Biochemist: Which surface does this antibody Fv cover on its target, a putative RNA-directed DNA polymerase from the 50 kb inversion clade?
The target sequence, possibly a single domain: MSKFDIEKFDGKISFSIWRVQMRVVLIQSRLKKVLDGKSKKPTSMTDDQWDELDEKTLSSIQLCLSNEVLLEVANKETVAALWLKLETLYMT
The starting heavy and light chains: VH: QVQLQQSGAELMKPGASVKISCKSTGYSLSSYNVEWIKQRPGHGLEWIGEIQPLLGTNNYNEKFKGKATFTADTSSNTAYMQLSSLTFEDSAVYYCARTEILNDTLYILYWGQGTSVTVSS VL: DIVMTQSPSSLSASLGGRVTITCKASQDVGDDLGWYQHRPGKGPRLLIHYTSDLQPGIPSRFSGGGSGRDYSFNISNLEPEDIATYYCLQGDDGYTFGGGTKLEIK

Co-folded model of the target and the binder:
Amino acid sequence: MSKFDIEKFDGKISFSIWRVQMRVVLIQSRLKKVLDGKSKKPTSMTDDQWDELDEKTLSSIQLCLSNEVLLEVANKETVAALWLKLETLYMT
Amino acid sequence: QVQLQQSGAELMKPGASVKISCKSTGYSLSSYNVEWIKQRPGHGLEWIGEIQPLLGTNNYNEKFKGKATFTADTSSNTAYMQLSSLTFEDSAVYYCARTEILNDTLYILYWGQGTSVTVSS
Amino acid sequence: DIVMTQSPSSLSASLGGRVTITCKASQDVGDDLGWYQHRPGKGPRLLIHYTSDLQPGIPSRFSGGGSGRDYSFNISNLEPEDIATYYCLQGDDGYTFGGGTKLEIK
């Protein structure tokens, strides 16, 4: 299981700063397209390959969340859905 | 100022291994991808792979799996590439380089000076 | 794997002239396309990122464009310092350099 070297988001630190840092990690890890969702899947990649990448990325992002925040988004099954929920809950 | 300083030229025998160092200054090695690039005489640039410190992994071009191995020492801010089982086709200039994020995408922006490896019998 | 087919492999042009170099990707790489200059005795240098965006300090006589799978790079008002090999680079899935274009000035 891969894990990112980033401070956990706990709902108390600035989400806007943590969001920028997480985007940097995802871009450097070549995972930004997973964040943007399945519409960005390369045509050379199968749906199964995409799902595996999405699942691994989802798990890695979840490890960057405190237990309290994780409970709010634990039912999200894709990176795009989890990210949208985080933005809905904490952006503003 | 960001700089990458590579180790000096290597003269090697077939079958040996060589380790090239890439010392970074002006930034932390732990925060940015480090790319490795090969250029054989009379040939173009070829991407070998990268160290991805924020993911804690390495990403290799399939062609170089088993040939190249990357390591890093954060205390000395130095990245390494080891080439194993050297052949004549491994004779090349090898670059380390660092990425930068520009417009939410990755580009190779800072380059080392290159390390010449010559494999001869 | 994404293949980048760069044309031509070599060019000879006159001072003050104009050249065009193309790269064709085996699949859509979007705007993850950069152009690099590699002068003899120096390390490669990024000239253009994001298909068309000039790096700071790069003269406006360099330009890039294209979309989808077809990309172009242009140099106008050729100067002696432009003698180099030029490469496209895709960064959408790993990195793939084009085969390079060696530019000579006659």
């Amino acid at each position: 299981m891969s894990k990112f070297d980033i401070e956990k988001f706990d709902g108390k630190i600035s989400f806007s700063i943590w969001r920028v840092q997480m985007r940097v990690v995802l871009i450097q890890s070549r995972l930004k397209k997973v964040l943007d969702g399945k519409s960005k899947k390369p045509t050379s990649m199968t749906d199964d390959q995409w799902d595996e990448l999405d699942e691994k990325t989802l798990s890695s992002i979840q490890l960057c969340l405190s237990n309290e925040v994780l409970l709010e988004v634990a039912n999200k099954e894709t990176v795009a859905a989890l990210w949208l929920k985080l933005e809905t809950l904490y952006m503003t | 100022q960001v700089q990458l300083q590579q180790s000096g030229a290597e003269l090697m025998k077939p079958g040996a291994s060589v380790k090239i160092s890439c010392k970074s200054t002006g930034y932390s090695l732990s925060s940015y991808n480090v790319e490795w690039i090969k250029q054989r005489p009379g040939h173009g640039l070829e991407w070998i792979g990268e160290i991805q410190p924020l993911l804690g992994t390495n990403n290799y071009n399939e062609k170089f799996k088993g040939k190249a191995t990357f390591t890093a020492d954060t205390s000395s801010n130095t990245a390494y590439m080891q080439l194993s089982s050297l052949t004549f086709e491994d004779s090349a200039v090898y670059y380390c380089a660092r990425t930068e994020i520009l417009n939410d995408t990755l580009y190779i922006l800072y380059w080392g000076q290159g390390t010449s490896v010559t494999v001869s019998s | 794997d994404i293949v980048m087919t760069q044309s031509p492999s070599s060019l000879s042009a006159s001072l003050g002239g104009r050249v065009t170099i193309t790269c064709k990707a085996s699949q859509d790489v979007g705007d993850d396309l950069g152009w690099y200059q590699h002068r003899p005795g120096k390390g490669p240098r990024l000239l253009i990122h994001y298909t068309s965006d000039l790096q700071p300090g790069i003269p406006s006589r360099f330009s890039g464009g294209g979309s989808g799978r077809d990309y172009s790079f242009n140099i106008s008002n050729l100067e002696p310092e432009d003698i180099a090999t030029y490469y496209c680079l895709q960064g959408d899935d790993g990195y793939t350099f084009g085969g390079g274009t060696k530019l000579e000035i006659k």

Structural biologist: Mainly a helical stretch and short loop from R23 to K33, mixing basic, polar and hydrophobic side chains. Numbering is sequential along each chain. Every structure and effect on binding here is computed rather than measured.

Biochemist: Heavy E50K/L106R would impair recognition of the target. True?

Structural biologist: True, predicted recognition falls sharply. Heavy E50 originally forms a salt bridge with target R30, and heavy L106 packs against target I27, Q28 and R30. The variant has no reliable pose, but two positive charges beside an arginine plausibly repel it.

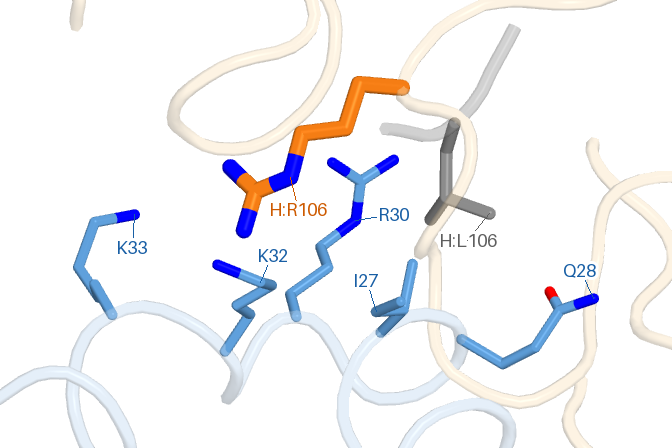
Heavy L106R overlaid on the earlier pose near target I27, Q28 and R30, with the old side chain gray, the new one orange and target residues blue. Here and below, any dashes link polar atoms that lie close in one sampled model; some don't hold up in repeat predictions, and the text doesn't count them.

Biochemist: Does heavy T105V hold onto the target as well as the start?

Structural biologist: Yes, about as well in the model. Neither side chain makes a lasting target contact, so the start remains the incumbent, our best so far.

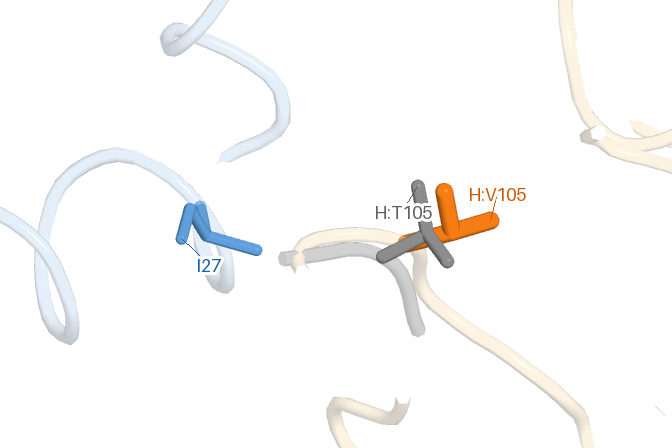
Heavy T105V near target I27.

Biochemist: Claim: light G94L binds better than the incumbent. Agree or disagree?

Structural biologist: Agree, it is predicted to bind better. Glycine only grazes target R30, whereas leucine packs against it. Arginine has a hydrocarbon stem below its charged tip, which probably suits a greasy neighbour. This becomes the incumbent.

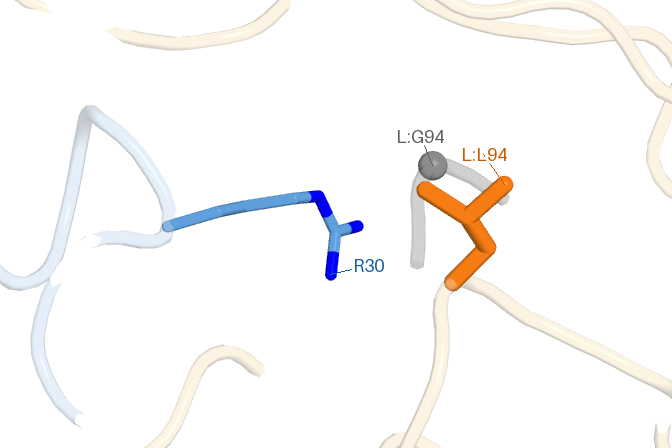
Light G94L beside target R30.

Biochemist: Would you keep heavy I101T or drop it?

Structural biologist: Drop it; predicted binding suffers. Isoleucine lies against target V24, I27 and Q28. Threonine packs only on I27 and hydrogen-bonds to Q28, apparently a poor trade for the lost hydrophobic coverage.

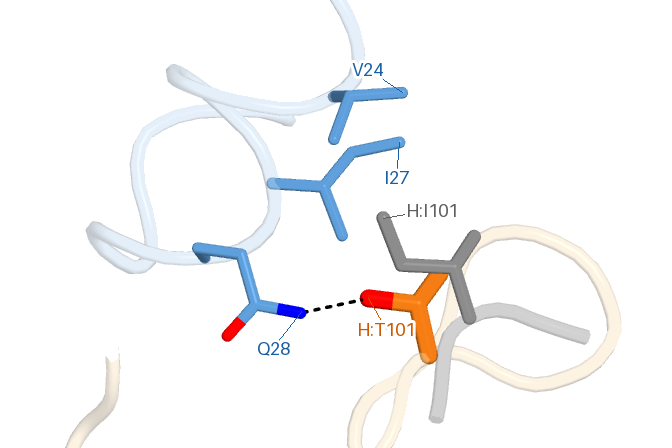
Heavy I101T with target V24, I27 and Q28.

Biochemist: Is heavy L106S harmful or helpful?

Structural biologist: Harmful, the model suggests. Leucine spans target I27, Q28 and R30, while serine scarcely reaches I27. Heavy L54 also loses target Q28, and heavy D104 loses target K32. Nonpolar bulk here seems to steady the surrounding contacts.

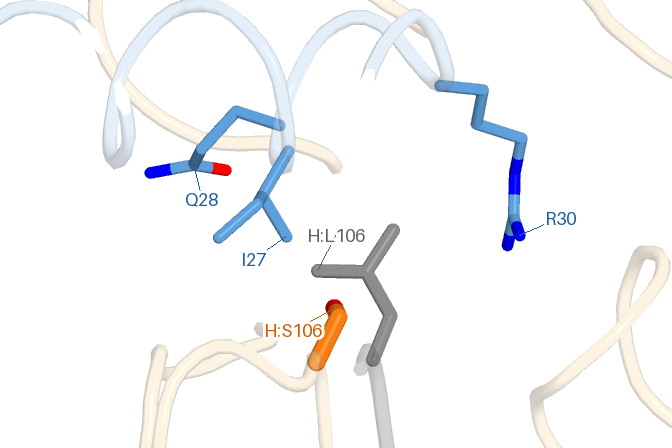
Heavy L106S with target I27, Q28 and R30.

Biochemist: Heavy E50M with light L94D would impair recognition. True?

Structural biologist: True, and severely, by prediction. Methionine still packs on target R30 but cannot form the salt bridge. Aspartate gives up leucine's R30 packing for a hydrogen bond to target S44. Heavy E35 pairs with R30 instead, yet several other packing contacts vanish. Either change could be responsible.

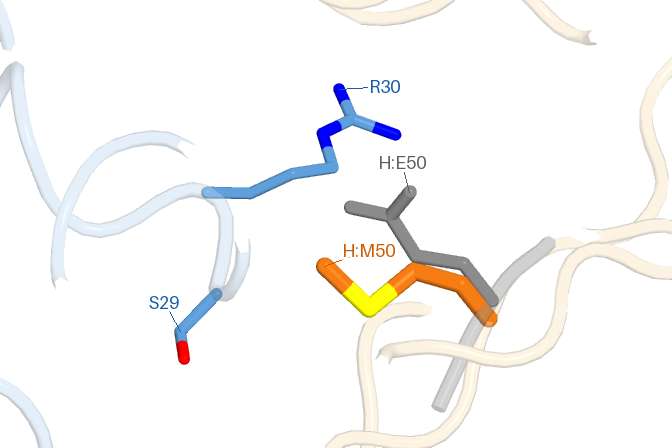
Heavy E50M near target S29 and R30, with the old binder overlaid on the new pose.

Biochemist: Does heavy N59Q with light L94E hold on as well as the incumbent?

Structural biologist: No, it is expected to hold less well. Heavy 59 only brushes target R30 either way. Glutamate at light 94 loses leucine's packing without gaining a salt bridge, and light D92 lets go of target K33. I suspect the lost leucine, though the changes come together.

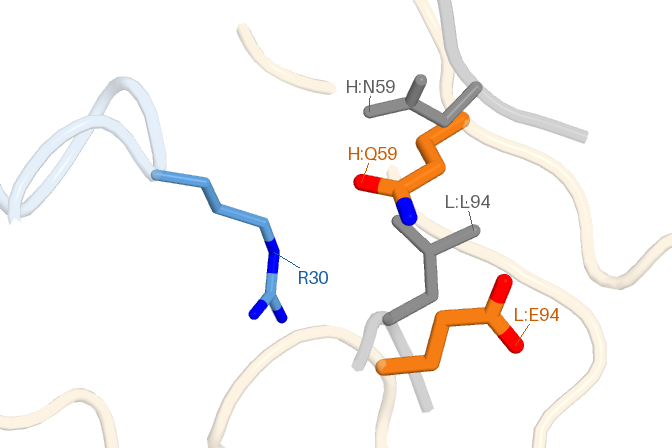
Light L94E and heavy N59Q around target R30.

Biochemist: Claim: heavy I101V binds better than the incumbent. Agree?

Structural biologist: Disagree; the prediction is about equal. Valine loses target V24 but still packs on I27 and Q28, while heavy L54 slips off Q28. Since similarly sized threonine fares worse, nonpolar character seems more important than reaching V24. Isoleucine stays.

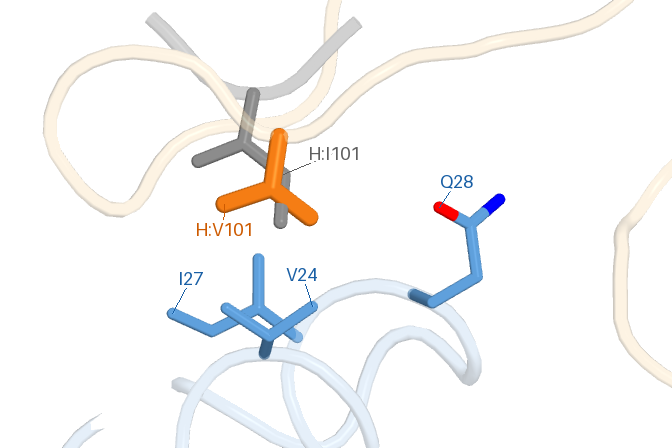
Heavy I101V with target V24, I27 and Q28.

Biochemist: Keep or drop heavy L106R with light L94I?

Structural biologist: Drop it; modelled binding suffers badly. Isoleucine preserves the packing on target R30, but the arginine abandons target I27 and Q28 and brings its positive charge close to R30. The pose shifts, and light Y95 loses R30 despite new heavy-chain bonds to Q28. Repulsion is a likely contributor.

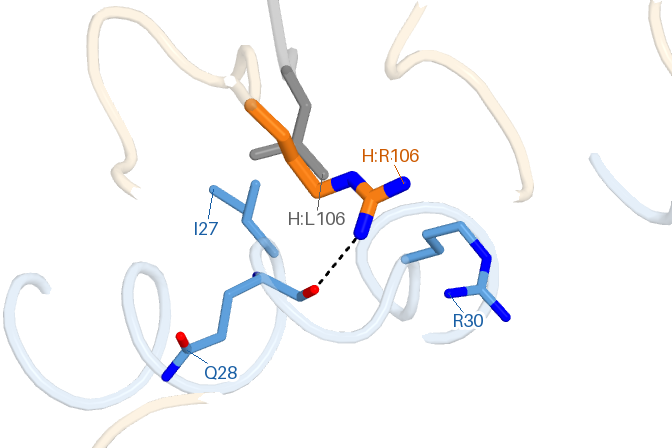
Heavy L106R with target I27, Q28 and R30.

Biochemist: Is heavy E50Y/I101M harmful or helpful?

Structural biologist: Very harmful, according to the prediction. Tyrosine packs on target R30 without glutamate's salt bridge. Methionine keeps target V24 and I27, trading Q28 packing for a backbone hydrogen bond. The binder shifts, and heavy N33 loses its bond to the Q28 backbone. Heavy E35 again pairs with R30, evidently without rescuing the fit.

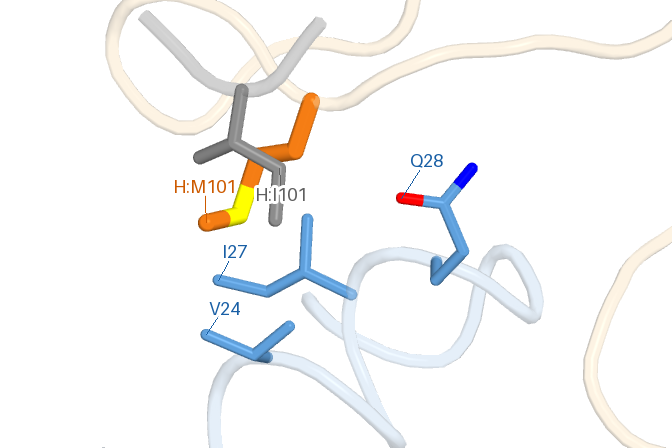
Heavy I101M with target V24, I27 and Q28.

Biochemist: Heavy Y32G/I101F would impair recognition. True?

Structural biologist: True, computed recognition weakens. Heavy 32 makes only glancing contact before and after. Of isoleucine's three target partners, phenylalanine retains just I27, and the pose moves, with heavy N33 switching from target Q28 to S29. The ring may be too bulky, or glycine may loosen its loop.

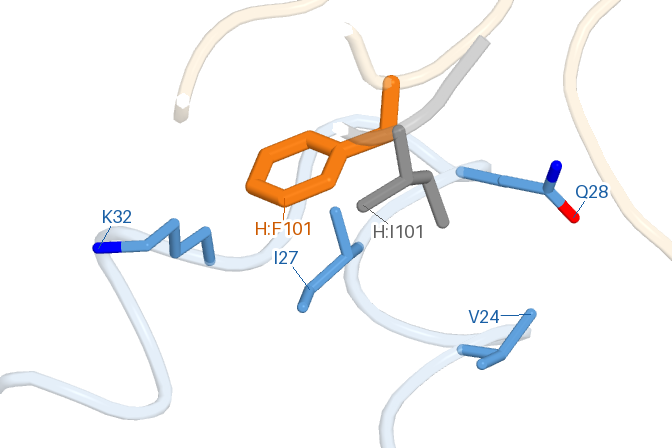
Heavy I101F with target V24, I27, Q28 and K32.

Biochemist: Does light G30D/D92W hold on as well as the incumbent?

Structural biologist: Yes, and even better, the model says. Aspartate at light 30 forms a salt bridge with target K40, where glycine had no stable contact. Tryptophan sacrifices the bridge to target K33 but keeps the backbone hydrogen bond and packs against both lysines, whose long stems suit a broad ring. Light Q27 also gains a bond to the backbone of target T43. The pair shares the credit and enters the incumbent.

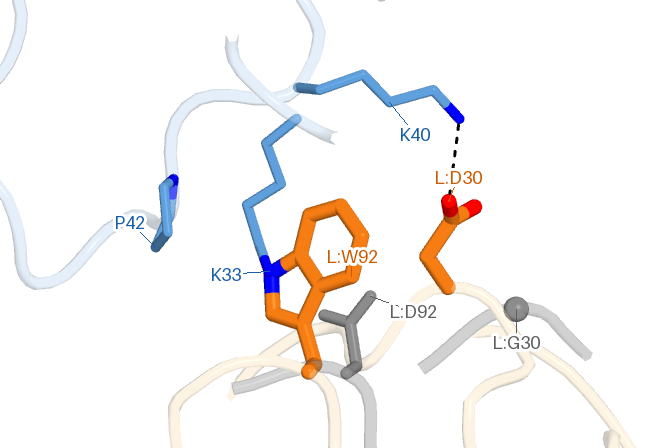
Light D92W and G30D with target K33, K40 and P42.

Biochemist: Claim: heavy L55G/L106G binds better than the incumbent. Agree?

Structural biologist: Disagree; predicted binding is far worse. Heavy L55 packs on target S29 and makes a backbone hydrogen bond with target S2, while heavy L106 covers target I27, Q28 and R30. The glycines hardly touch anything, and heavy E50 and light Y95 stop packing on R30. Removing both leucines probably hollows out the interface.

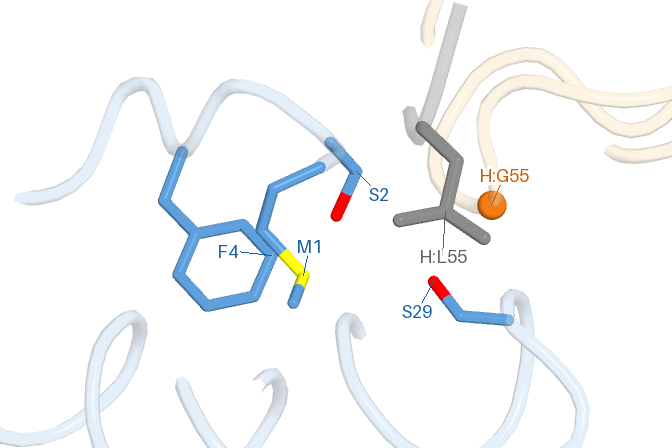
Heavy L55G with target M1, S2, F4 and S29.

Biochemist: Keep or drop heavy I101Q with light D93E?

Structural biologist: Drop it; expected binding declines. Glutamine holds target I27 but loses V24 and Q28. The longer acid at light 93 exchanges a hydrogen bond to target S44 for packing on P42. This fits a nonpolar preference at heavy 101, without isolating it.

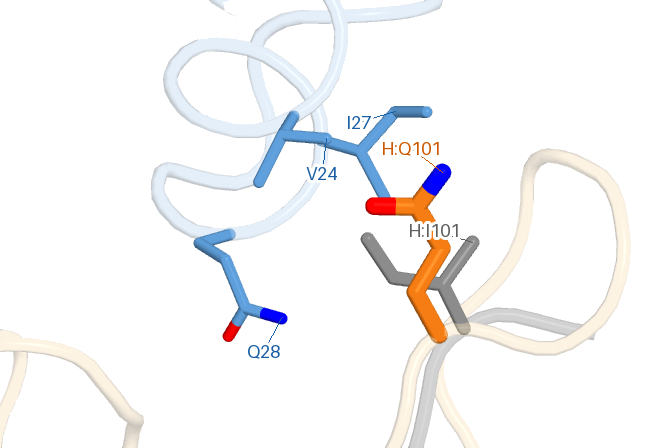
Heavy I101Q with target V24, I27 and Q28.

Biochemist: Is heavy Q52L/I108P harmful or helpful?

Structural biologist: Helpful, in the prediction, so both join the incumbent. Leucine loses glutamine's hydrogen bond to the backbone of target S29 and only skims Q28 and S29. Heavy 108 has no persistent target contact either way. Heavy S31 gains a backbone bond with Q28, while heavy L106 comes off target R30 and light Q27 loses its T43 backbone bond. These contacts don't explain the gain; proline might stiffen the loop.

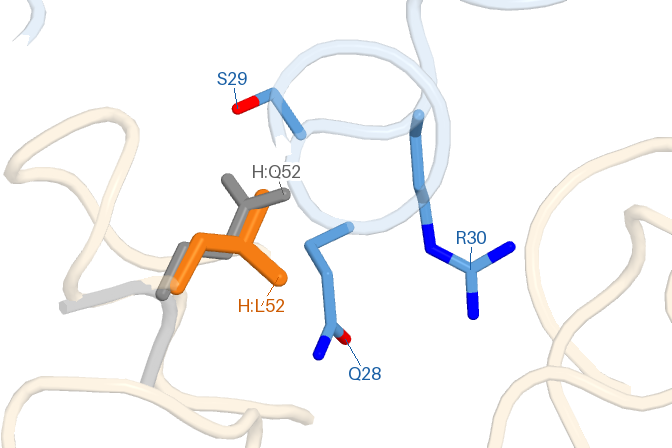
Heavy Q52L with target Q28, S29 and R30.

Biochemist: Heavy N33I with light L94I would impair recognition. True?

Structural biologist: True, the computed loss is large. Heavy N33 hydrogen-bonds to the backbone of target Q28; isoleucine can only pack there. Light 94 loses target R30, and heavy L54 and L55 leave target Q28 and S29. Despite new contacts elsewhere, either the missing bond or the altered packing could unsettle the fit.

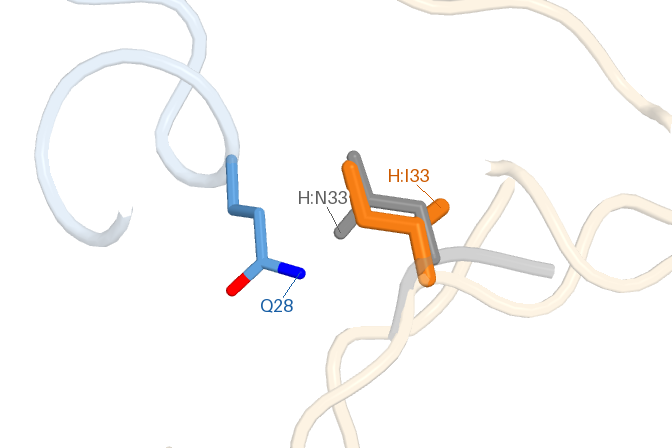
Heavy N33I beside target Q28.

Biochemist: Does light Q55L hold on as well as the incumbent?

Structural biologist: Yes, predicted binding is essentially unchanged. Neither residue engages the target, and glutamine stays.

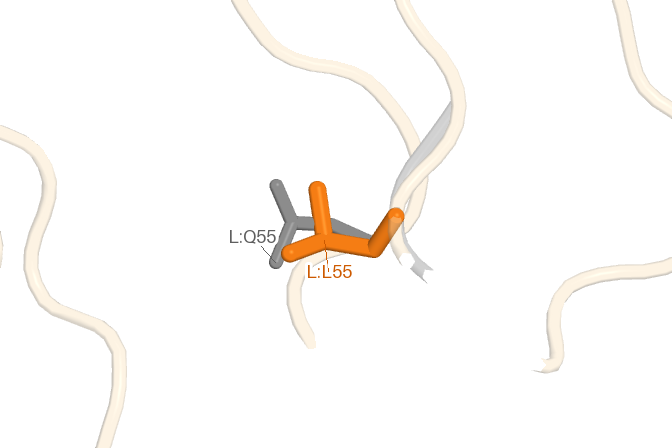
Light Q55L, with no target residue close enough to draw.

Biochemist: Which design comes out best overall?

Structural biologist: The one combining heavy Q52L/I108P with light G30D/D92W/G94L. It has a confidently modelled interface and is predicted to bind far better than the start.
Its sequence: VH: QVQLQQSGAELMKPGASVKISCKSTGYSLSSYNVEWIKQRPGHGLEWIGEILPLLGTNNYNEKFKGKATFTADTSSNTAYMQLSSLTFEDSAVYYCARTEILNDTLYPLYWGQGTSVTVSS VL: DIVMTQSPSSLSASLGGRVTITCKASQDVDDDLGWYQHRPGKGPRLLIHYTSDLQPGIPSRFSGGGSGRDYSFNISNLEPEDIATYYCLQGWDLYTFGGGTKLEIK

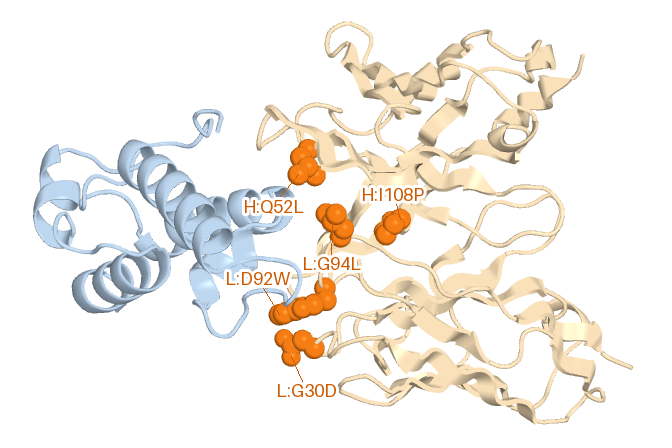
The final complex, with the target pale blue, the binder pale orange and side chains that differ from the start as orange spheres.

Biochemist: So what does this target want from a binder?

Structural biologist: The predictions favor surrounding target R30 with an acid at heavy 50 and packing from light L94 and Y95. Along target V24 to S29, they favor aliphatic side chains: isoleucine or valine at heavy 101, and leucine at heavy 106 and probably 55. Heavy N33 supplies a hydrogen bond to the Q28 backbone. Target K33 and K40 suit light W92 and D30 together. Heavy L54 on target V25 and the salt bridge from heavy D104 to target R23 persist, though neither binder residue is varied.

They argue against positive charge near R30, shrinking the contact leucines, polar residues at heavy 101 and acids at light 94. Replacing heavy E50 or N33 also looks risky, though much of this evidence comes from paired changes.